# A minibinder for 5-hydroxyisourate hydrolase, substitution by substitution

The target was a hymenopteran 5-hydroxyisourate hydrolase, an enzyme of uric acid breakdown. Its site comprised strands and adjoining loops, where leucines and a tyrosine lay among polar side chains and arginines.

Target sequence: MTFLLLHMSTSVIKEKLSITTHVLDTSRGRPADGLFVCLYKFENNKWIFLKESTTDSNGRCQNLLQDIQENPGSGRFKIEFRVNDYFKRIATAFMYPMIDVMFDVQHPNEHYHIPLLLNPFGYTTYRGS

Starting binder, 63 residues: MSETAKHYFEQAIEMYLDARDYYLKNVTGPNADEIIEAKMRDLGEALEVFARNYIRAEREARQ

Predicted complex (target, then binder):
Amino acid sequence: MTFLLLHMSTSVIKEKLSITTHVLDTSRGRPADGLFVCLYKFENNKWIFLKESTTDSNGRCQNLLQDIQENPGSGRFKIEFRVNDYFKRIATAFMYPMIDVMFDVQHPNEHYHIPLLLNPFGYTTYRGS
Amino acid sequence: MSETAKHYFEQAIEMYLDARDYYLKNVTGPNADEIIEAKMRDLGEALEVFARNYIRAEREARQ
Repeated sequence: MTFLLLHMSTSVIKEKLSITTHVLDTSRGRPADGLFVCLYKFENNKWIFLKESTTDSNGRCQNLLQDIQENPGSGRFKIEFRVNDYFKRIATAFMYPMIDVMFDVQHPNEHYHIPLLLNPFGYTTYRGS
Repeated sequence: MSETAKHYFEQAIEMYLDARDYYLKNVTGPNADEIIEAKMRDLGEALEVFARNYIRAEREARQ
């Protein structure tokens, strides 16, 4: 009984890191459908590529770490939004070739939702749920 | 039709409220109110675009 309770306590605490995003095009008032994003983690003085994905018809990327078996742990991550391809596709002038949003993960068993509100000449981001 | 514009507006509202809830829960200190108000103002301006699209689509559907 005692050994099982200790083992269950330690194993139950550990959940996997989850990273998601949601991109809304505020110049058109709609989701940014089909926008490429890349996730990186900073390790050994360089950015390590983890995942490339594309926003769905609602402008969402599901968990970017879904295909990664090991939890990458705490550290510095970035999501790179390839907005140039998106704006070229909708024939809109823009000033950003890409947008890199860096953030620190201090709790590597939590959910990190990093949305982007995007227009051709500005953006805002925040952490949500 | 106005149903698509309504759906986009509802997504923008969801994003706005999610941001507000996170900031209220997690932004603390002597400048917390100013930080929250500034962010909500920025998000509210973006929300306006979605709202105007929905109102326009509703008007066009009546004509």

Binder helix 1 ran from target Asn58 and Arg30 across to the loop spanning Tyr126 to Ser129. Helix 2 lay over target Leu117 and the stretch from Leu24 to Arg30. Every structure and outcome here was computed, and none was confirmed by experiment. Each candidate carried one substitution in the template, meaning the best design up to that point.

## 1. F50D

Binder Phe50, on helix 2, rested against target Leu24, Thr26, Gly29 and Arg30. Given F50D, predicted binding dropped sharply. The binder could no longer be placed reliably, probably because a short carboxylate was a poor replacement for a broad nonpolar ring.

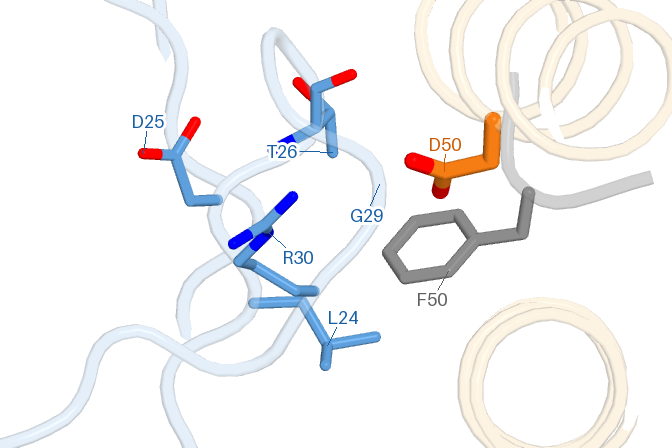
F50D beside target Leu24, Thr26, Gly29 and Arg30, with the old side chain gray, the new one orange and target residues blue. Dashes in these pictures mark polar contacts in a single prediction; the text follows the consensus of the predictions, so the two can differ.

## 2. F50K

F50K put a long, positively charged side chain where the ring met target Leu24 and Arg30. This pushed modelled binding far downward. No dependable placement emerged. Lysine presumably lacked the flat packing surface, and its charge may have sat badly near the arginine.

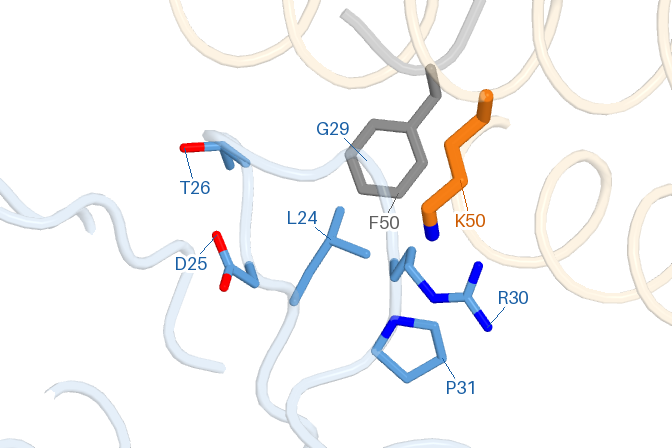
F50K with target residues Leu24 to Thr26 and Gly29 to Pro31.

## 3. F50Q

F50Q offered the same target patch a neutral amide in place of the ring. The result was a large loss of predicted affinity. The binding geometry was again uncertain, suggesting that charge alone had not caused the earlier losses.

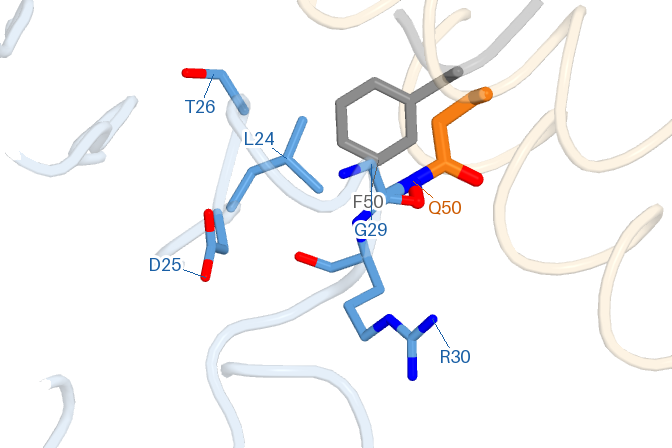
F50Q near target Leu24, Thr26, Gly29 and Arg30.

## 4. Y22A

Binder Tyr22, on helix 1, hydrogen-bonded to target Arg127 and lay against both it and Gly128. One would expect the Y22A candidate to bind more tightly than the template, and it became the new template.

Alanine only grazed target Tyr126 and Arg127, and binder Lys39 lost its hydrogen bonds to target Thr124 and Thr125. These losses did not explain the gain, though the bulky tyrosine may have fitted awkwardly against the loop.

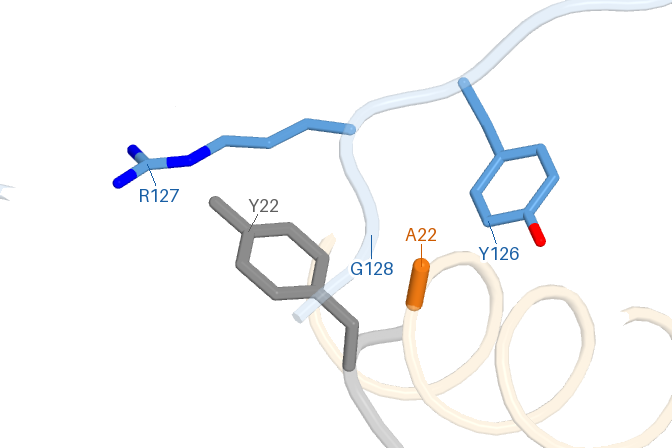
Y22A with target Tyr126, Arg127 and Gly128.

## 5. D42E

Binder Asp42, on helix 2, had no persistent contact with the target, and D42E lengthened it by one methylene. Predicted affinity fell relative to the template. Glutamate reached target Thr124, and binder Lys39 regained its hydrogen bond there. The added contacts left the decline unexplained, although drawing a charge out of water can be costly.

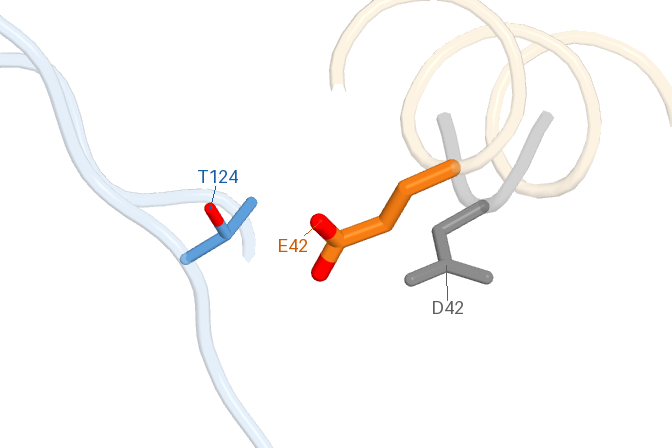
D42E beside target Thr124.

## 6. F50Y

F50Y added a hydroxyl to the binder ring that covered target Leu24, Thr26, Gly29 and Arg30. The candidate was predicted to rank below the template as a binder. Tyrosine stayed against Gly29 and Arg30 and hydrogen-bonded to the target backbone at Asp25 and Arg30, but left Leu24 and Thr26. Accommodating the hydroxyl apparently cost more in packing than the new bonds returned.

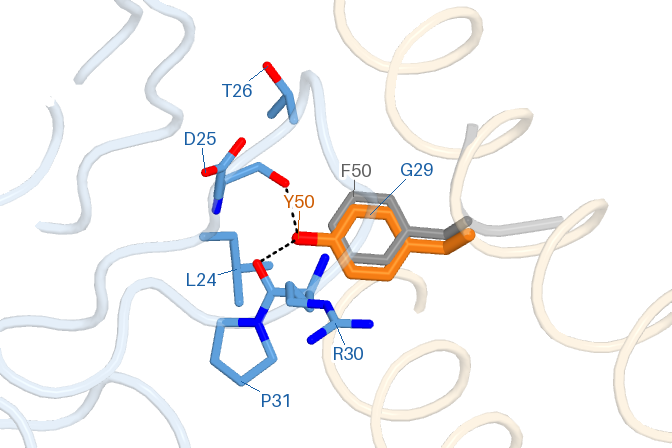
F50Y among target Leu24, Asp25, Thr26, Gly29 and Arg30.

## 7. D18P

Binder Asp18, within helix 1, hydrogen-bonded to target Tyr126 and Ser129 and touched Gly128. With D18P, computed binding dropped steeply. Proline merely brushed Tyr126 and Ser129, and binder Leu43 came away from target Leu117. Proline could not replace the polar bonds and, lacking a backbone NH, probably disturbed the helix too.

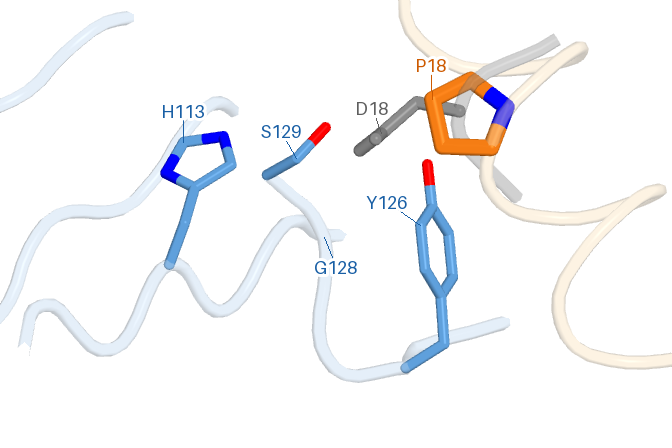
D18P with target His113, Tyr126, Gly128 and Ser129.

## 8. F50H

F50H placed a smaller, polar ring where binder Phe50 met target Leu24 and its neighbours. It drove predicted binding strongly downward. Histidine touched target Gly29 and bonded to the Arg30 backbone, but missed Leu24 and Thr26. Binder Glu14 also lost its salt bridge to target Arg60, so the poorer fit may have shifted helix 1 as well.

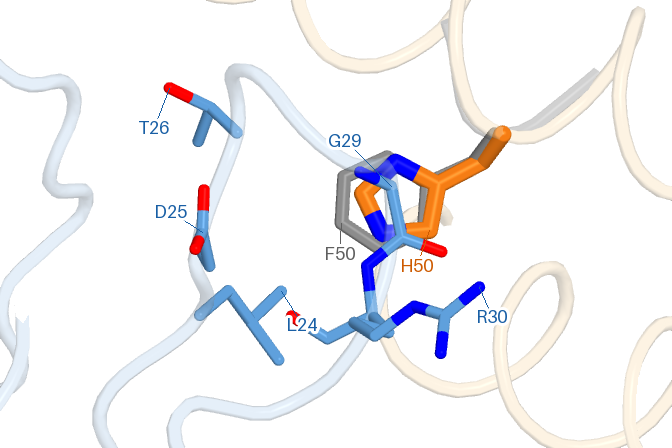
F50H near target Leu24, Thr26, Gly29 and Arg30.

## 9. F50N

F50N exchanged that same phenyl ring, lying between target Leu24 and Arg30, for a short amide. A large loss of predicted affinity followed. Asparagine made only a hydrogen bond to the target Gly29 backbone. New contacts from binder Asp42 to target Thr26 and Asn119 seemingly could not offset the missing nonpolar surface.

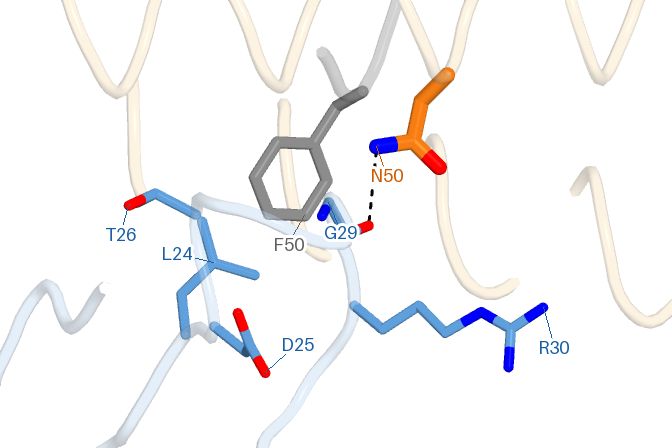
F50N with target Leu24, Thr26, Gly29 and Arg30.

## 10. N53W

Binder Asn53, on helix 2, hydrogen-bonded to the target backbone at Arg28 and Gly29. The N53W candidate would be expected to bind more weakly than the template. Tryptophan retained only the Arg28 bond and gained no packing, suggesting that its bulk was of little use at this turn.

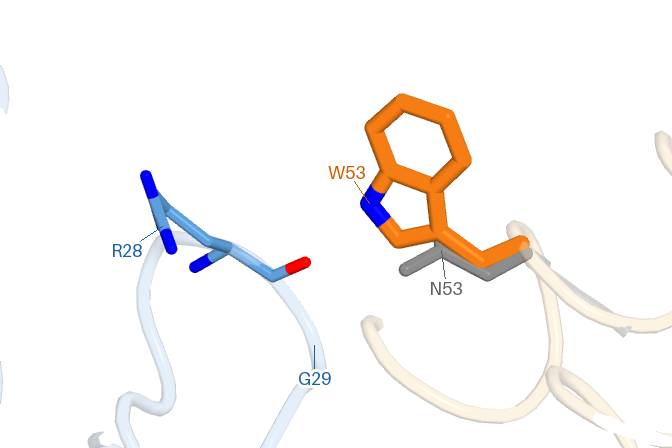
N53W beside target Arg28 and Gly29.

## 11. A19I

Binder Ala19, on helix 1, sat against target Tyr126. For A19I, modelled affinity fell. Isoleucine found no lasting contact, while the backbone hydrogen bond between binder Met15 and target Tyr126 disappeared, as did some helix 2 packing. The branched side chain was probably too large to let the helices seat as before.

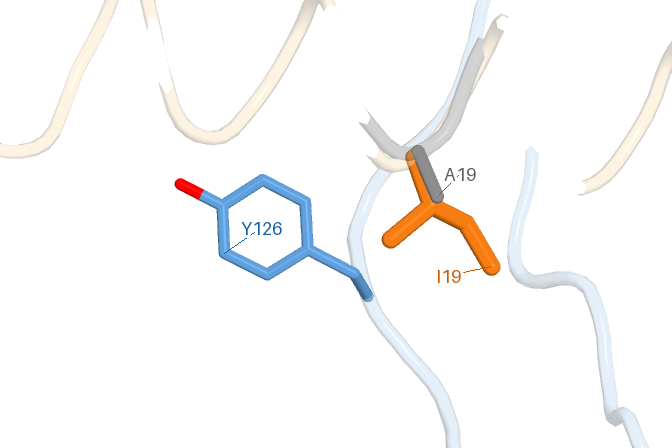
A19I next to target Tyr126.

## 12. Q11E

Binder Gln11, on helix 1, touched and hydrogen-bonded to target His22 and Asn58. With Q11E, predicted binding ranked below the template's. Glutamate still touched His22 but lost both bonds, and it paired with target Arg60 while binder Glu14 lost that partner. The new salt bridge thus appeared merely to replace an existing one.

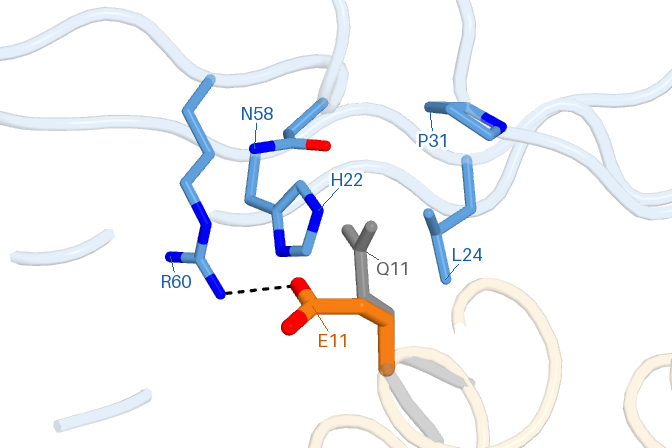
Q11E with target His22, Asn58 and Arg60.

## 13. M15N

Binder Met15, on helix 1, nestled among target His22, Leu24, Pro115, Leu117 and Tyr126. Given M15N, predicted binding dropped heavily. The backbone hydrogen bond to Tyr126 survived, but asparagine packed against Leu24 alone. It was probably too short and polar to fill this largely hydrophobic hollow.

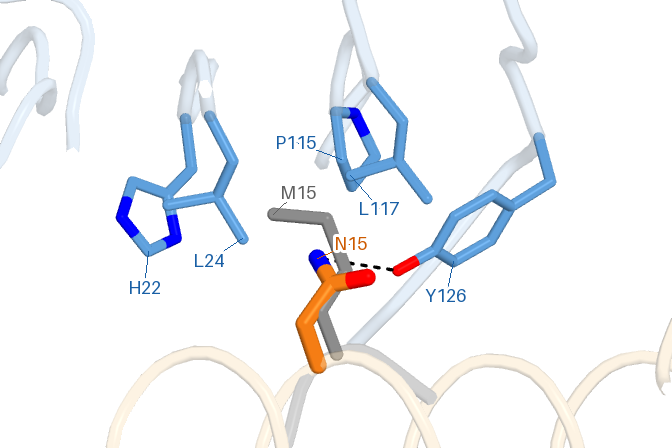
M15N among target His22, Leu24, Pro115, Leu117 and Tyr126.

## 14. L43F

Binder Leu43, on helix 2, contacted target Leu117 and Thr124. L43F pushed computed binding upward and was carried forward with Y22A in the template.

Phenylalanine kept both contacts and also reached target Tyr126. Around it, binder Ala22 settled against Tyr126, binder Ala46 met Leu117, and binder Asp42 hydrogen-bonded to Thr124, although binder Phe50 lost touch with target Thr26. The larger ring likely filled space that leucine had left open.

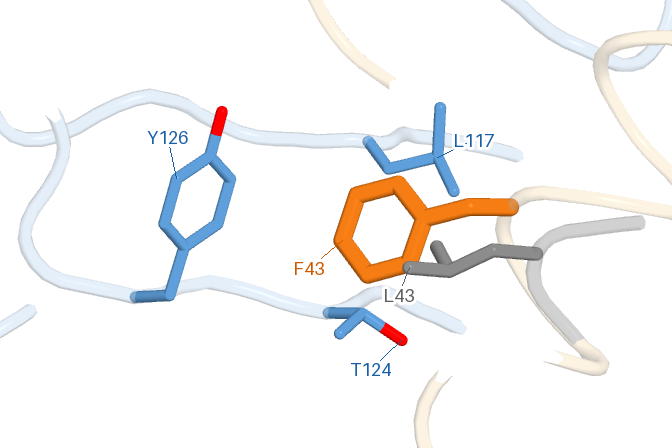
L43F with target Leu117, Thr124 and Tyr126.

## 15. F43D

F43D replaced the new ring, which spanned target Leu117, Thr124 and Tyr126, with a small acid. It brought a large predicted loss of affinity. Aspartate scarcely reached Leu117 and Thr124, and binder Asp18 lost its hold on Tyr126. As with the gain from leucine to phenylalanine, this suggested a patch that favored generous nonpolar cover.

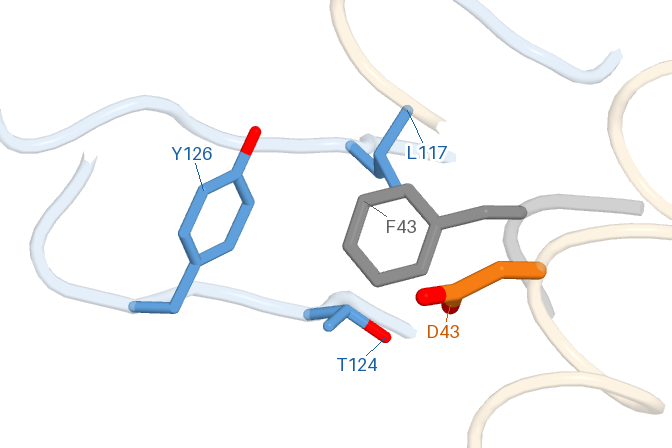
F43D near target Leu117, Thr124 and Tyr126.

## 16. Y8W

Binder Tyr8, on helix 1, lay against target Arg30 and Pro31 and hydrogen-bonded to the arginine. One would expect the Y8W candidate to bind about as tightly as the template, which was retained. Tryptophan lost the hydrogen bond but preserved the packing, so an aromatic face seemed to matter more than the hydroxyl.

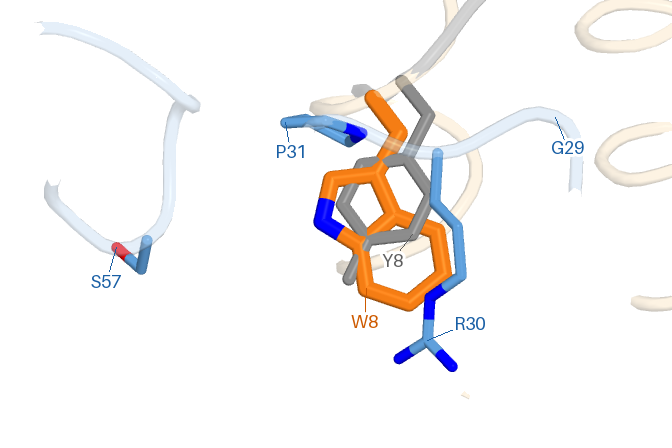
Y8W beside target Gly29, Arg30, Pro31 and Ser57.

## 17. F50L

In this template, binder Phe50 contacted target Leu24, Gly29 and Arg30. For F50L, which kept the position hydrophobic, predicted affinity fell sharply. Leucine reached only Gly29, and binder Asn53 lost its bond to the target Arg28 backbone. Hydrophobicity alone appeared insufficient without the reach and flatness of the ring.

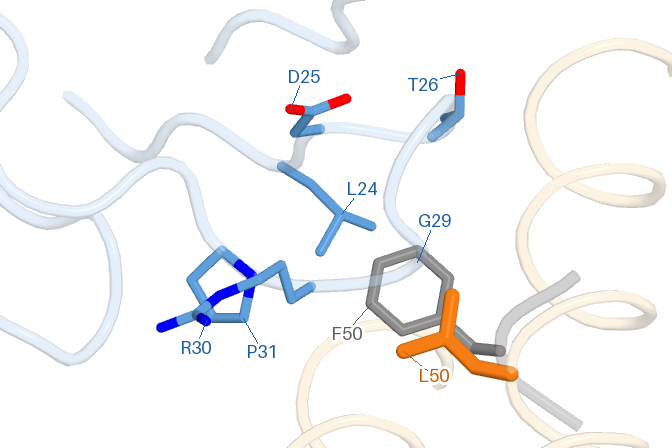
F50L with target Leu24, Thr26, Gly29 and Arg30.

## 18. N53H

N53H put an imidazole in place of the binder amide that bonded to the target backbone at Arg28 and Gly29. In predicted binding it ranked alongside the template, which kept asparagine. Histidine held the Arg28 bond and leaned on both residues, perhaps compensating for the lost Gly29 bond.

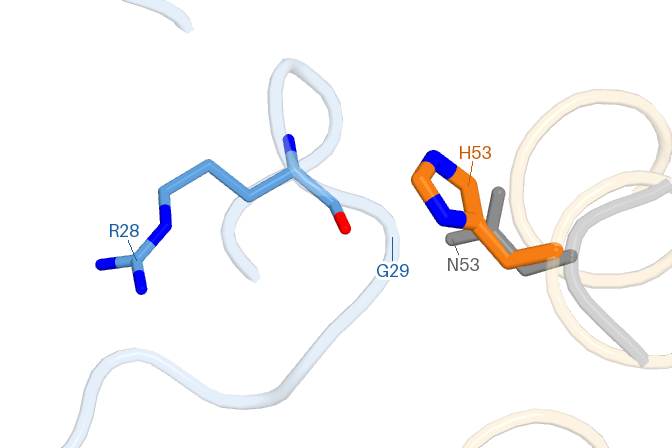
N53H next to target Arg28 and Gly29.

## 19. A46K

Binder Ala46, on helix 2, fitted against target Thr26 and Leu117. Given A46K, modelled binding dropped. Lysine stayed on Leu117 but left Thr26, and it hydrogen-bonded to target Thr124 while binder Asp42 lost its own bond there. A long, charged side chain probably crowded a place suited to a methyl group.

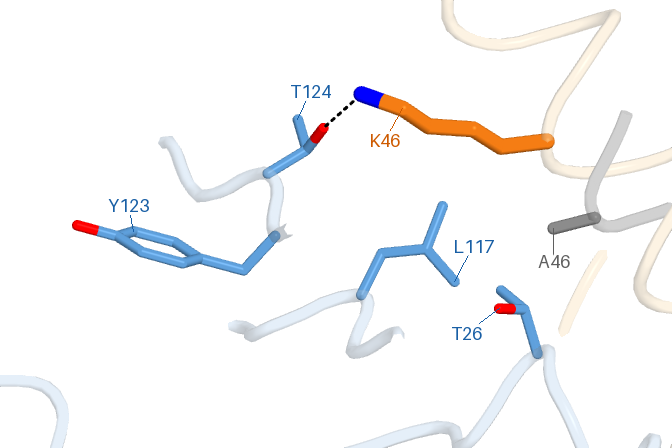
A46K among target Thr26, Leu117, Tyr123 and Thr124.

## The final design and what the target favored

The best design carried Y22A and L43F. It was predicted to bind far better than the starting binder, with a confidently modelled interface.

Final sequence: MSETAKHYFEQAIEMYLDARDAYLKNVTGPNADEIIEAKMRDFGEALEVFARNYIRAEREARQ

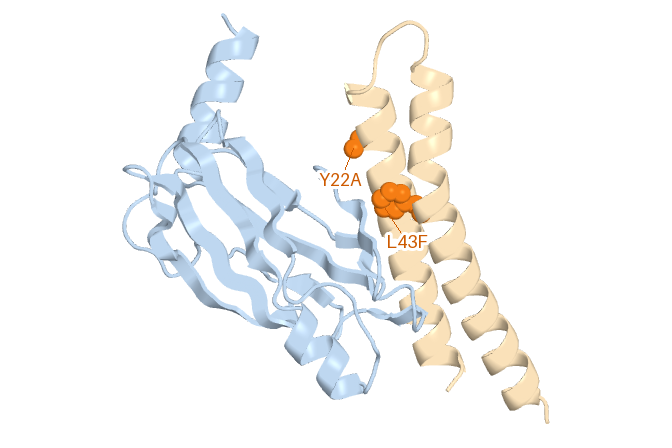
The final complex, with the target pale blue, the binder pale orange and the substituted binder side chains Ala22 and Phe43 as orange spheres.

The predictions favored a nonpolar core built from binder Met15, Phe43 and Phe50, which together covered target Leu24, Leu117 and Tyr126. Position 15 suited a long hydrophobic side chain, and position 43 did better with an aromatic ring than with leucine. At position 50, phenylalanine beat every replacement tried, with tyrosine costing least. Beside these anchors, small was preferred: alanine outperformed the larger alternative at each of binder positions 19, 22 and 46.

At the rim, the models favored keeping binder Gln11 as a neutral partner for target His22 and Asn58, and binder Asp18 against the loop bearing target Ser129. Binder position 8 accepted tyrosine or tryptophan, and position 53 a compact hydrogen-bonding residue, asparagine or histidine. The predictions argued against polar or charged residues in the core, proline within helix 1, and new polar contacts that came at the expense of existing bonds or packing.